# Fitting a nanobody to a charged site on a BppU N-terminal domain

The site on this BppU N-terminal domain-containing protein posed a problem of mixed chemistry. Arginine-rich loops lay beside strands bearing both acidic and hydrophobic side chains, so a binder faced opposite charges and nonpolar surface within one footprint. All structures and binding outcomes here were computed, and none was measured.

Target: MANYEDIVIKQGTDVAIELELINADGSKKDLTNHSVSAMMKRRYQDSANDPMTQAFNSVVVTPPTDGIVTLSLTNTQTDALTTRGRYLYDVELSYTDSAGNSIISRVVEGQIEVSPSVTK

Starting nanobody: EVQLVESGGGLVQPGGSLRLSCAASGGTSSSNEMGWFRQAPGKEREFVAAIDLDDGDTAYADSVKGRFTISADNSKNTAYLQMNSLKPEDTAVYYCAKPRSIHNIDWGQGTLVTVSS

Predicted structure:
């Protein structure tokens, strides 16, 4: 089961969110040879083509043994989030095992509150 | 986790109306959204309607637009689905939903709606 985390971002800004991934025993999750992807959307039935649906620029922070990922959105992406309120998101890790199989796990999920820029 | 209890299902003639209720209780994780899905026998669960509890923004499936209205009473943690001009194809078990994330959704147990003459 993925860790549940709620996040706040502001519409119209560049956003960078740092997530520290911790194993159940309290140790840092080793992200060596992992890649990370994350997306957010307004409603779970929305398609990938919906303007409110955004893919994060996501990276594993060096050293990967620290268990840290950074999720970012440009101000253009956050400006497109014109529906204010809470969005759904998740973060997935992937790696290729020794047999060549793609292994995907969801490690963080939750909601993102988008604060509107009402005074623009 | 929140618990969702649906009510208001039943048997109704074509052209008739029903009002469904979904009361949320327990749990502390809150979504801004409550919604309704339905599943007819032999079919996959499909979206019906959703409402944002903070600003009242709504969404509807095309098959129900103009006939169904979703609303909410935040003081009672309850969402309502007013179903008018019911058709036999609206027959299904209706499930209340509160999404917590893209893949983690709190579901109610469902209430049966049968539209038959």
């Amino acid at each position: 089961m993925a860790n549940y985390e709620d996040i706040v971002i502001k519409q119209g800004t560049d956003v960078a969110i740092e997530l520290e991934l911790i194993n159940a025993d309290g140790s840092k999750k080793d992200l060596t040879n992992h890649s990370v992807s994350a997306m957010m959307k307004r409603r779970y039935q929305d398609s990938a083509n919906d303007p409110m649906t955004q893919a994060f620029n996501s990276v594993v922070v060096t050293p990967p043994t620290d268990g840290i990922v950074t999720l970012s959105l440009t101000n253009t992406q956050t400006d497109a989030l014109t529906t204010r309120g809470r969005y759904l998101y998740d973060v997935e890790l992937s790696y290729t095992d020794s047999a060549g199989n793609s292994i995907i796990s969801r490690v963080v999920e939750g909601q993102i509150e988008v604060s509107p820029s009402v005074t623009k | 986790e929140v618990q969702l209890v649906e009510s208001g299902g039943g048997l109704v003639q074509p052209g008739g109306s029903l009002r469904l209720s979904c009361a949320a209780s327990g749990g502390t994780s809150s979504s801004n959204e409550m919604g309704w899905f339905r599943q007819a026998p032999g079919k996959e669960r499909e979206f019906v309607a959703a409402i944002d509890l903070d600003d009242g923004d709504t969404a509807y499936a095309d098959s129900v637009k103009g006939r169904f209205t979703i609303s909410a009473d935040n003081s009672k943690n309850t969402a309502y689905l007013q179903m008018n001009s019911l058709k036999p194809e609206d027959t299904a078990v209706y499930y209340c939903a509160k999404p917590r994330s893209i893949h983690n959704i709190d579901w109610g147990q469902g209430t049966l709606v049968t539209v038959s003459s």

Numbering runs sequentially along each chain rather than by an antibody scheme. Each step made replacements in the template, the best nanobody so far, and was compared with it.

## 1. CDR2, position 51

Replacing Ile51 with Val left predicted binding about the same. Isoleucine had only grazed target Arg43, so the shorter valine, which made no steady contact, gave up little. The template was unchanged.

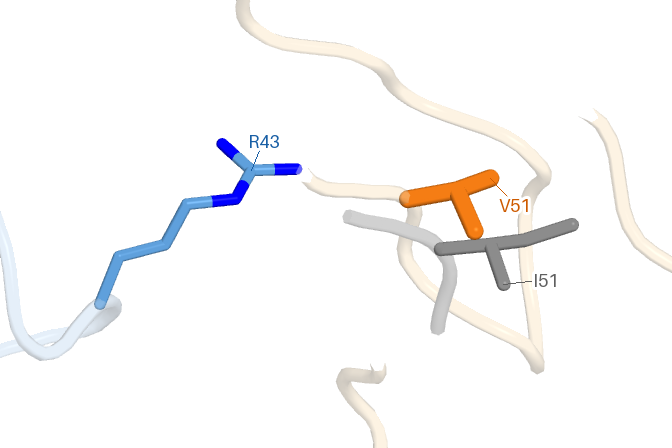
Ile51 to Val near target Arg43, with the old side chain gray, the new one orange and target residues blue. Here and below, any dashes link polar atoms that lie close in one sampled model; the description keeps to bonds found in a majority of the models.

## 2. CDR3, position 101

Ser101 to Asn made no clear difference to the modelled interaction and was not kept. Asparagine preserved serine's hydrogen bond to target Glu109 and traded contact with Gly110 for Asp90. Binder residues 102 and 103 gained packing while 100 and 104 each lost a hydrogen bond, perhaps an even exchange.

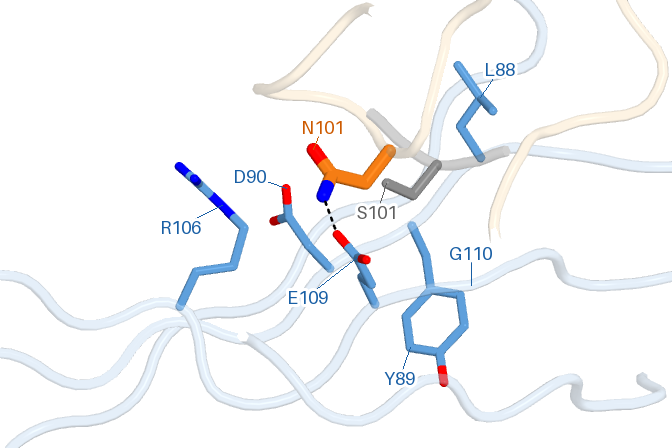
Ser101 to Asn, with target Asp90, Glu109 and Gly110.

## 3. CDR3, position 100

With Arg100 changed to Tyr, predicted binding held level. Backbone hydrogen bonds to target Tyr4 and Gln111 gave way to packing against Tyr4, and binder Ile102 reached target Met40. These contacts may have offset the lost bonds, but the template retained arginine.

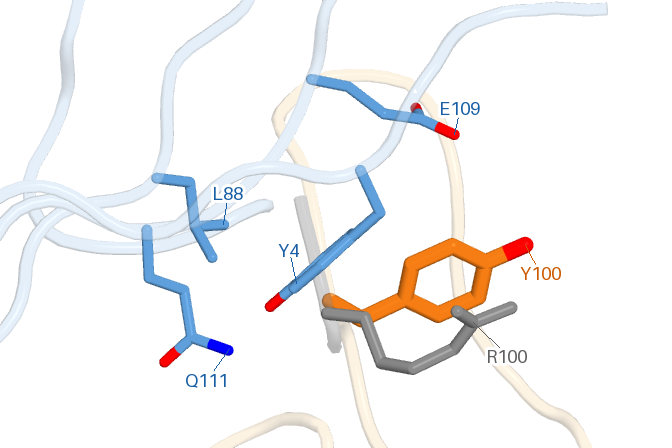
Arg100 to Tyr, with target Tyr4 and Gln111.

## 4. CDR1 and CDR3

Asn32 to Asp, Arg100 to Ser and His103 to Arg together were predicted to weaken binding greatly, and were dropped. The original residues had engaged target Arg86, Tyr4, Gln111, Asp90 and Arg106. No reliable complex emerged. Putting arginine beside target Arg106 could have caused repulsion, but no replacement was isolated.

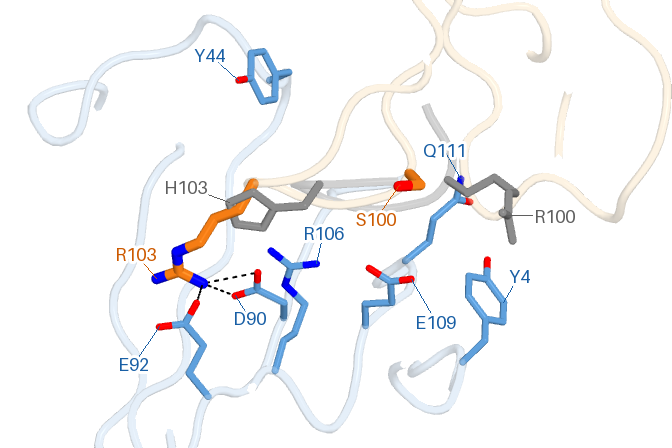
His103 to Arg and Arg100 to Ser, with target Tyr4, Asp90, Arg106 and Gln111.

## 5. CDR1, position 33

Glu33 to Met gave a predicted loss, so glutamate stayed. It had lain against target Arg43 and formed a salt bridge with it. The variant's placement was uncertain, but methionine offers length without charge, suggesting that the charge mattered.

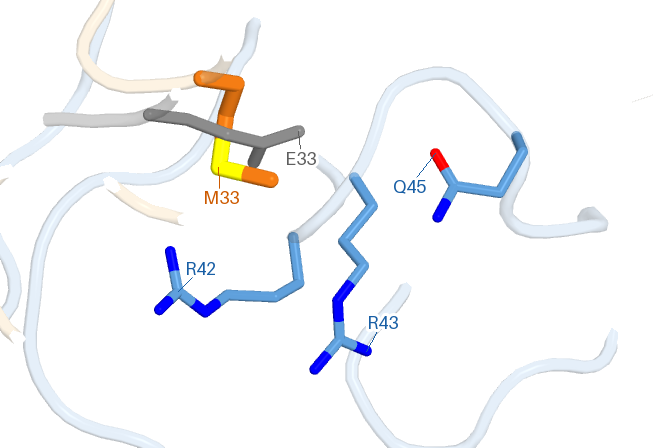
Glu33 to Met, with target Arg42 and Arg43.

## 6. CDR2 and CDR3

After Asp52 to Glu, Ser101 to Asn and Ile102 to Gly, the modelled interaction got much weaker, and the set was discarded. Asp52 had paired with target Arg42, while Ile102 had nestled among target Met39, Lys41, Leu88, Tyr89 and Asp90. The variant could not be placed confidently. Asn101 alone had been tolerated, making the loss of isoleucine's bulk a plausible but unproven cause.

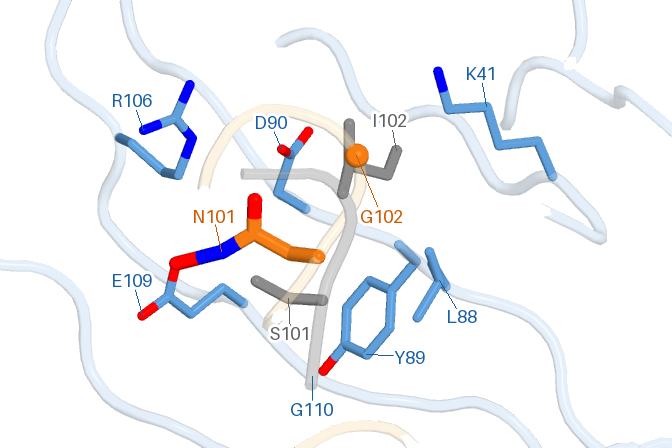
Ile102 to Gly and Ser101 to Asn, with target Lys41, Leu88, Tyr89 and Glu109.

## 7. CDR1 and CDR3

Ser31 to Thr, His103 to Glu and Ile105 to Val left predicted binding roughly unchanged and were not adopted. Glutamate replaced histidine's hydrogen bonds with a salt bridge to target Arg106, but approached the like-charged Asp90, so attraction and repulsion may have cancelled. Val105 maintained contact with target Tyr44, and position 31 remained peripheral.

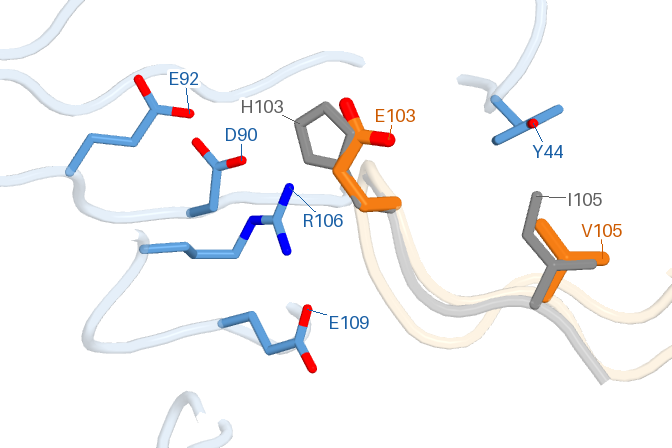
His103 to Glu and Ile105 to Val, with target Tyr44, Asp90 and Arg106.

## 8. CDR3, position 101

Ser101 to Tyr produced a large predicted loss. Serine had sat close against target Glu109 and Gly110, where an aromatic ring probably lacked room, although no dependable model showed this. Serine remained in the template.

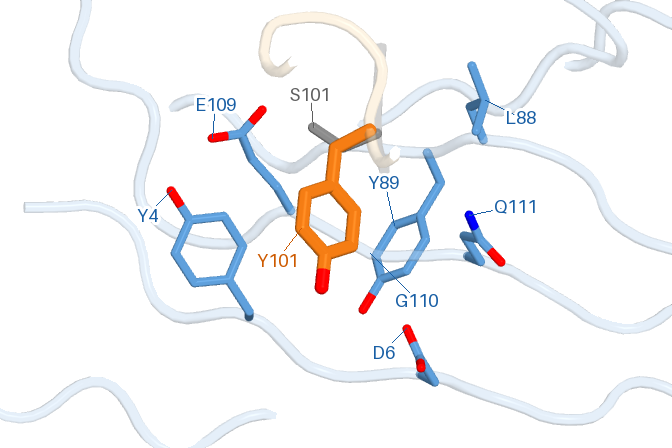
Ser101 to Tyr, with target Glu109 and Gly110.

## 9. CDR2 and CDR3

Predicted binding was weaker with Asp57 to Glu, Ala59 to Pro and Pro99 to Asp, so none went forward. Asp57 and Ala59 had held target Arg43, and Pro99 had rested against target Tyr44 and Leu88. A carboxylate would suit that nonpolar patch poorly, but the binding geometry was unresolved and the three effects were inseparable.

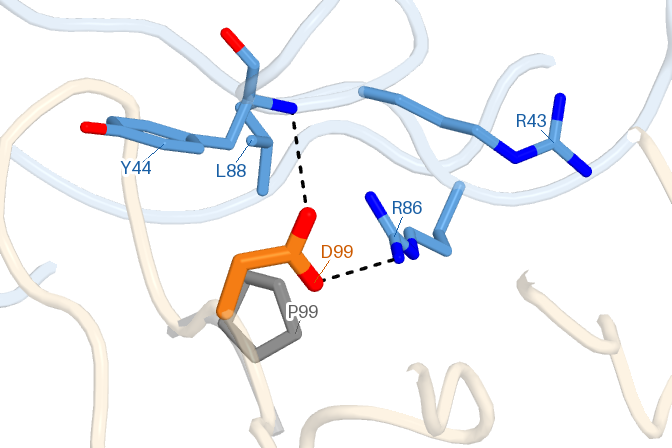
Pro99 to Asp, with target Tyr44 and Leu88.

## 10. All three CDRs

Asn32 to Gln, Asp52 to Gln and His103 to Asn had little net effect on the modelled interaction and were set aside. Gln32 still met target Arg86, and Asn103 kept the hydrogen bond to target Asp90 but not Arg106. Gln52 lost the salt bridge to target Arg42, while binder Glu33 gained a hydrogen bond to the target Tyr44 backbone. That bridge appeared dispensable in this combination.

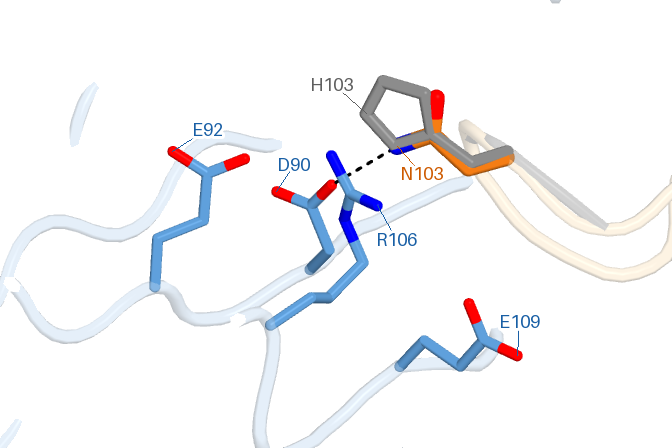
His103 to Asn, with target Asp90 and Arg106.

## 11. CDR2 and CDR3

Asp54 to Lys, Arg100 to Lys and Ser101 to Ala were predicted to strengthen binding, and this variant became the template. Lys54 brought a complementary charge just within reach of target Glu113, where aspartate had made no steady contact. Lys100 kept both backbone hydrogen bonds and added packing against target Tyr4. Ala101 fitted against target Glu109 and Gly110 without serine's hydrogen bond, and binder Glu33 gained a salt bridge to target Arg42. No single replacement could be credited.

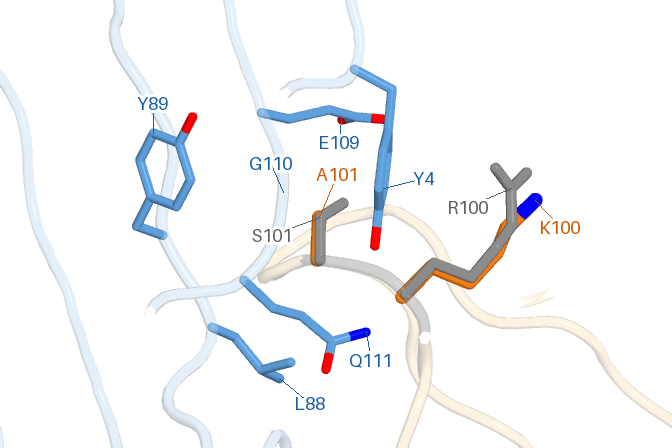
Ser101 to Ala and Arg100 to Lys, with target Tyr4, Glu109, Gly110 and Gln111.

## 12. CDR2, position 50

Ala50 to Gln brought neither a predicted gain nor a loss, and alanine stayed. Whereas alanine had skimmed target Arg43, glutamine hydrogen-bonded to target Gln45. Binder Glu33 meanwhile lost its packing against Arg43, possibly cancelling the benefit.

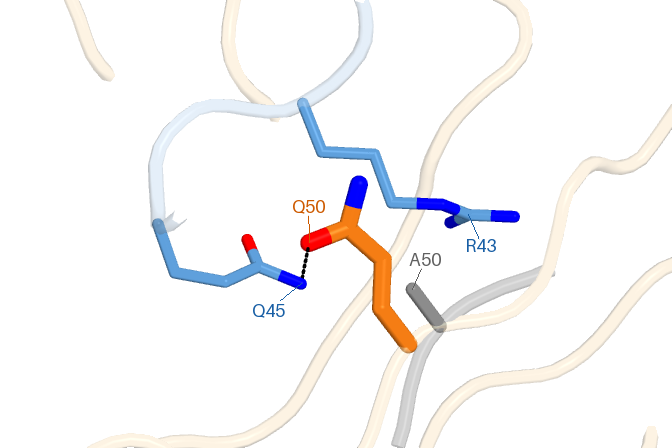
Ala50 to Gln, with target Arg43 and Gln45.

## 13. CDR3, position 101

Changing Ala101 to Tyr made the modelled interaction far weaker, and the template stood. Alanine's snug contact with target Glu109 and Gly110 gave way to no trustworthy arrangement. Tyrosine had now been costly in two backgrounds, supporting a size limit here.

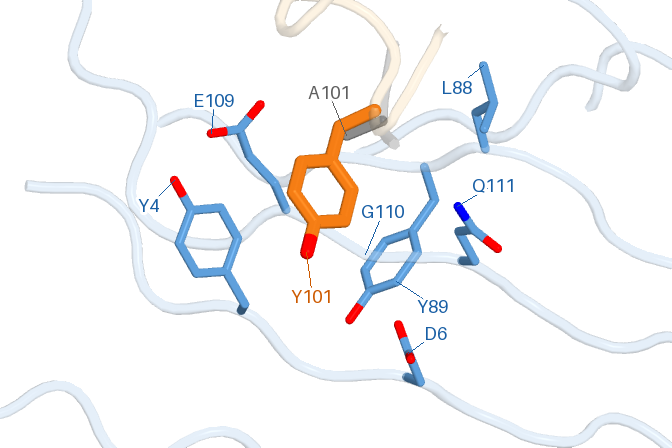
Ala101 to Tyr, with target Glu109 and Gly110.

## 14. CDR3, position 102

Ile102 to Tyr gave a predicted gain and entered the template. Tyrosine retained all five of isoleucine's packing partners and added target Met40. It also made a hydrogen bond involving backbone with target Lys41 and a backbone-to-backbone bond with target Tyr89. The larger, polar-tipped ring probably filled this part of the strand surface better and helped seat the loop.

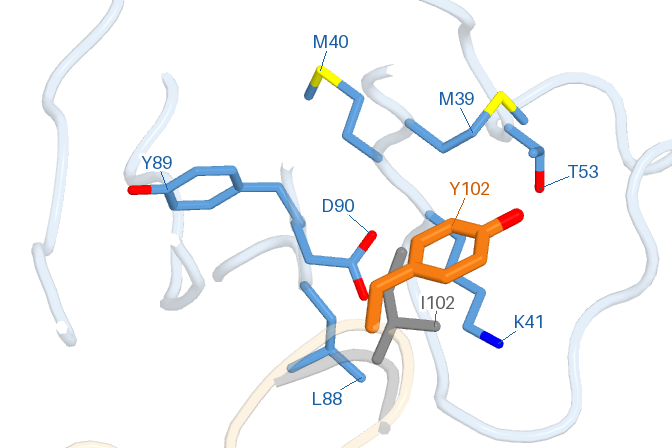
Ile102 to Tyr, with target Met39, Met40, Lys41, Leu88, Tyr89 and Asp90.

## 15. CDR3, position 104

Predicted binding hardly moved when Asn104 became Val, and asparagine was retained. Valine lost the hydrogen bond to target Glu109 and only brushed that residue and target Tyr44, suggesting that the bond contributed little.

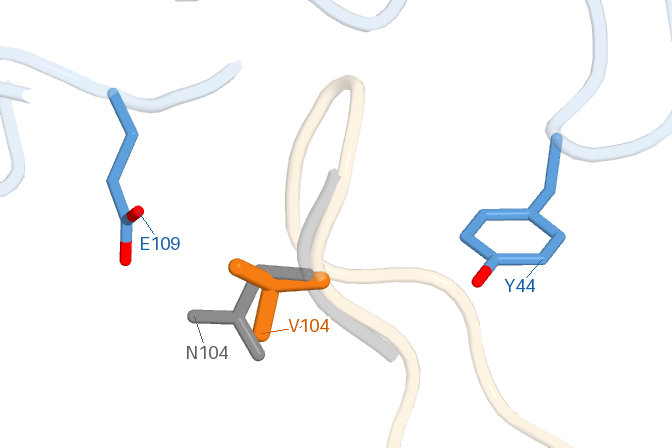
Asn104 to Val, with target Tyr44 and Glu109.

## 16. CDR1 and CDR2

With Ser31 to Ile, Asn32 to Gly and Asp55 to Glu, the modelled interaction got stronger, and all three joined the template. Ile31 lay against target Arg86, whereas serine had only skirted target Gln111. Position 32 stayed marginal, and Glu55 preserved aspartate's salt bridge to target Arg84. Binder Pro99 gained a backbone hydrogen bond to Gln111. Better packing and a small loop adjustment may both have helped, but their shares were unknown.

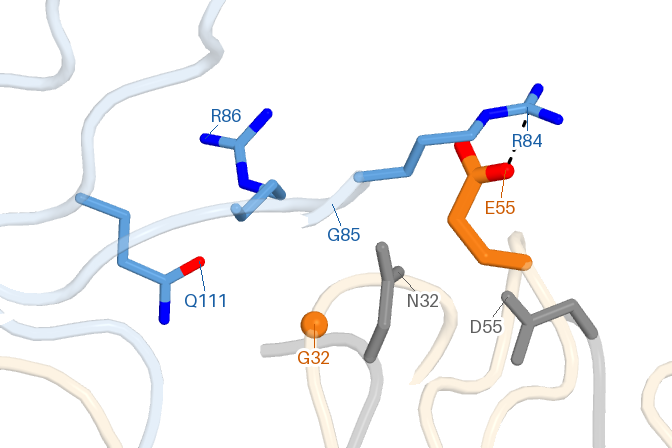
Asp55 to Glu and Asn32 to Gly, with target Arg84, Arg86 and Gln111.

## 17. CDR3, positions 101 to 103

Ala101 to Gly, Tyr102 to Leu and His103 to Arg made predicted binding much weaker and were not carried forward. Glycine loosened contact with target Glu109 and Gly110, and leucine gave up target Met40 and both of tyrosine's hydrogen bonds. Arg103 formed salt bridges with target Asp90 and Glu92 but crowded the positive Arg106. Binder Lys100 also lost its bond to target Gln111. The new bridges apparently could not offset the combined costs.

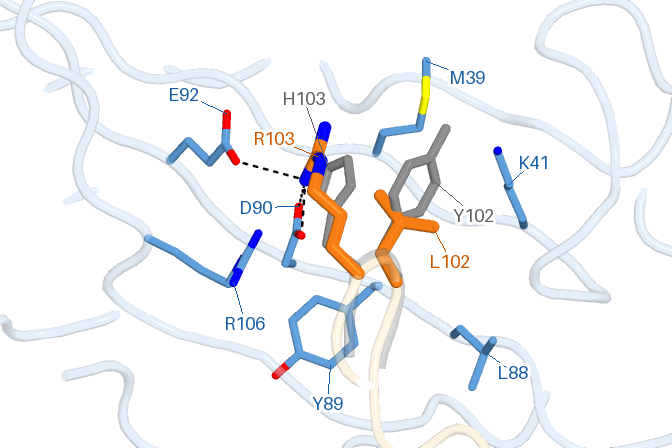
Tyr102 to Leu and His103 to Arg, with target Lys41, Tyr89, Asp90, Glu92 and Arg106.

## 18. CDR3, position 99

Pro99 to Val was predicted to weaken binding sharply, so proline stayed. Valine still contacted target Tyr44 and Leu88, but the backbone hydrogen bond to target Gln111 vanished, as did binder Tyr102's bond to target Tyr89. Binder Asp52 and Glu55 gained contacts with target Arg86 and Gly85, respectively, without rescuing it. Proline's rigid ring probably held CDR3 in a shape suited to backbone bonding.

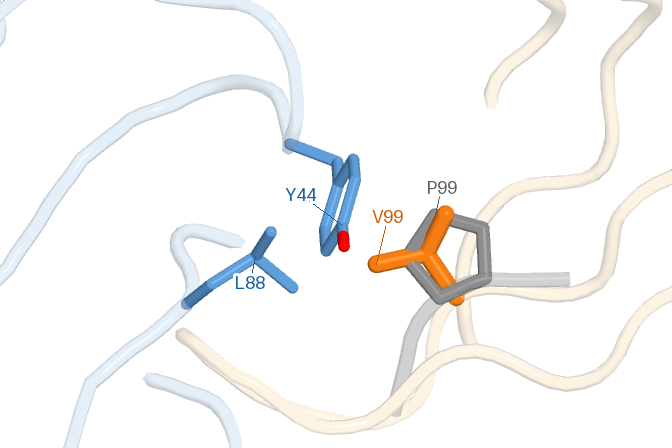
Pro99 to Val, with target Tyr44 and Leu88.

## The resulting design

The best design was the template from step 16, which also carried the replacements of steps 11 and 14. Its predicted binding was far stronger than the starting nanobody's, with a confidently modelled interface in which binder Lys54 formed a salt bridge to target Glu113.

Final nanobody: EVQLVESGGGLVQPGGSLRLSCAASGGTSSIGEMGWFRQAPGKEREFVAAIDLKEGDTAYADSVKGRFTISADNSKNTAYLQMNSLKPEDTAVYYCAKPKAYHNIDWGQGTLVTVSS

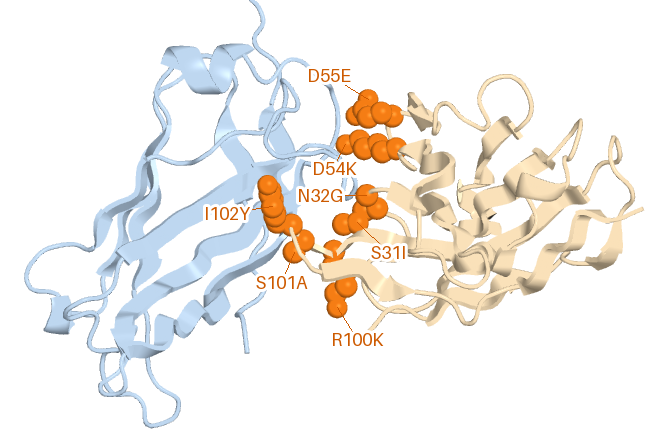
The final complex, with the target pale blue, the binder pale orange and side chains that differ from the start as orange spheres.

## What this target wants

Against the target's strands, the predictions favored a CDR3 with rigid proline at 99, a small residue such as alanine at 101, and tyrosine at 102, the only replacement to give a gain alone. Histidine at 103 bonded to both target Asp90 and Arg106, although glutamate and asparagine were tolerated in combinations.

Against the target's loops, they favored binder Glu33 facing Arg42 and Arg43, with acids at 52, 55 and 57 completing the pairing with those arginines and Arg84. Binder Ile31 against target Arg86, Lys54 near Glu113 and Lys100 beside Tyr4 were favored only as parts of groups.

The predictions argued against tyrosine at binder position 101, valine in place of Pro99 and methionine in place of Glu33. Shrinking residue 102 or placing arginine at 103 also accompanied large predicted losses, though neither was tested alone.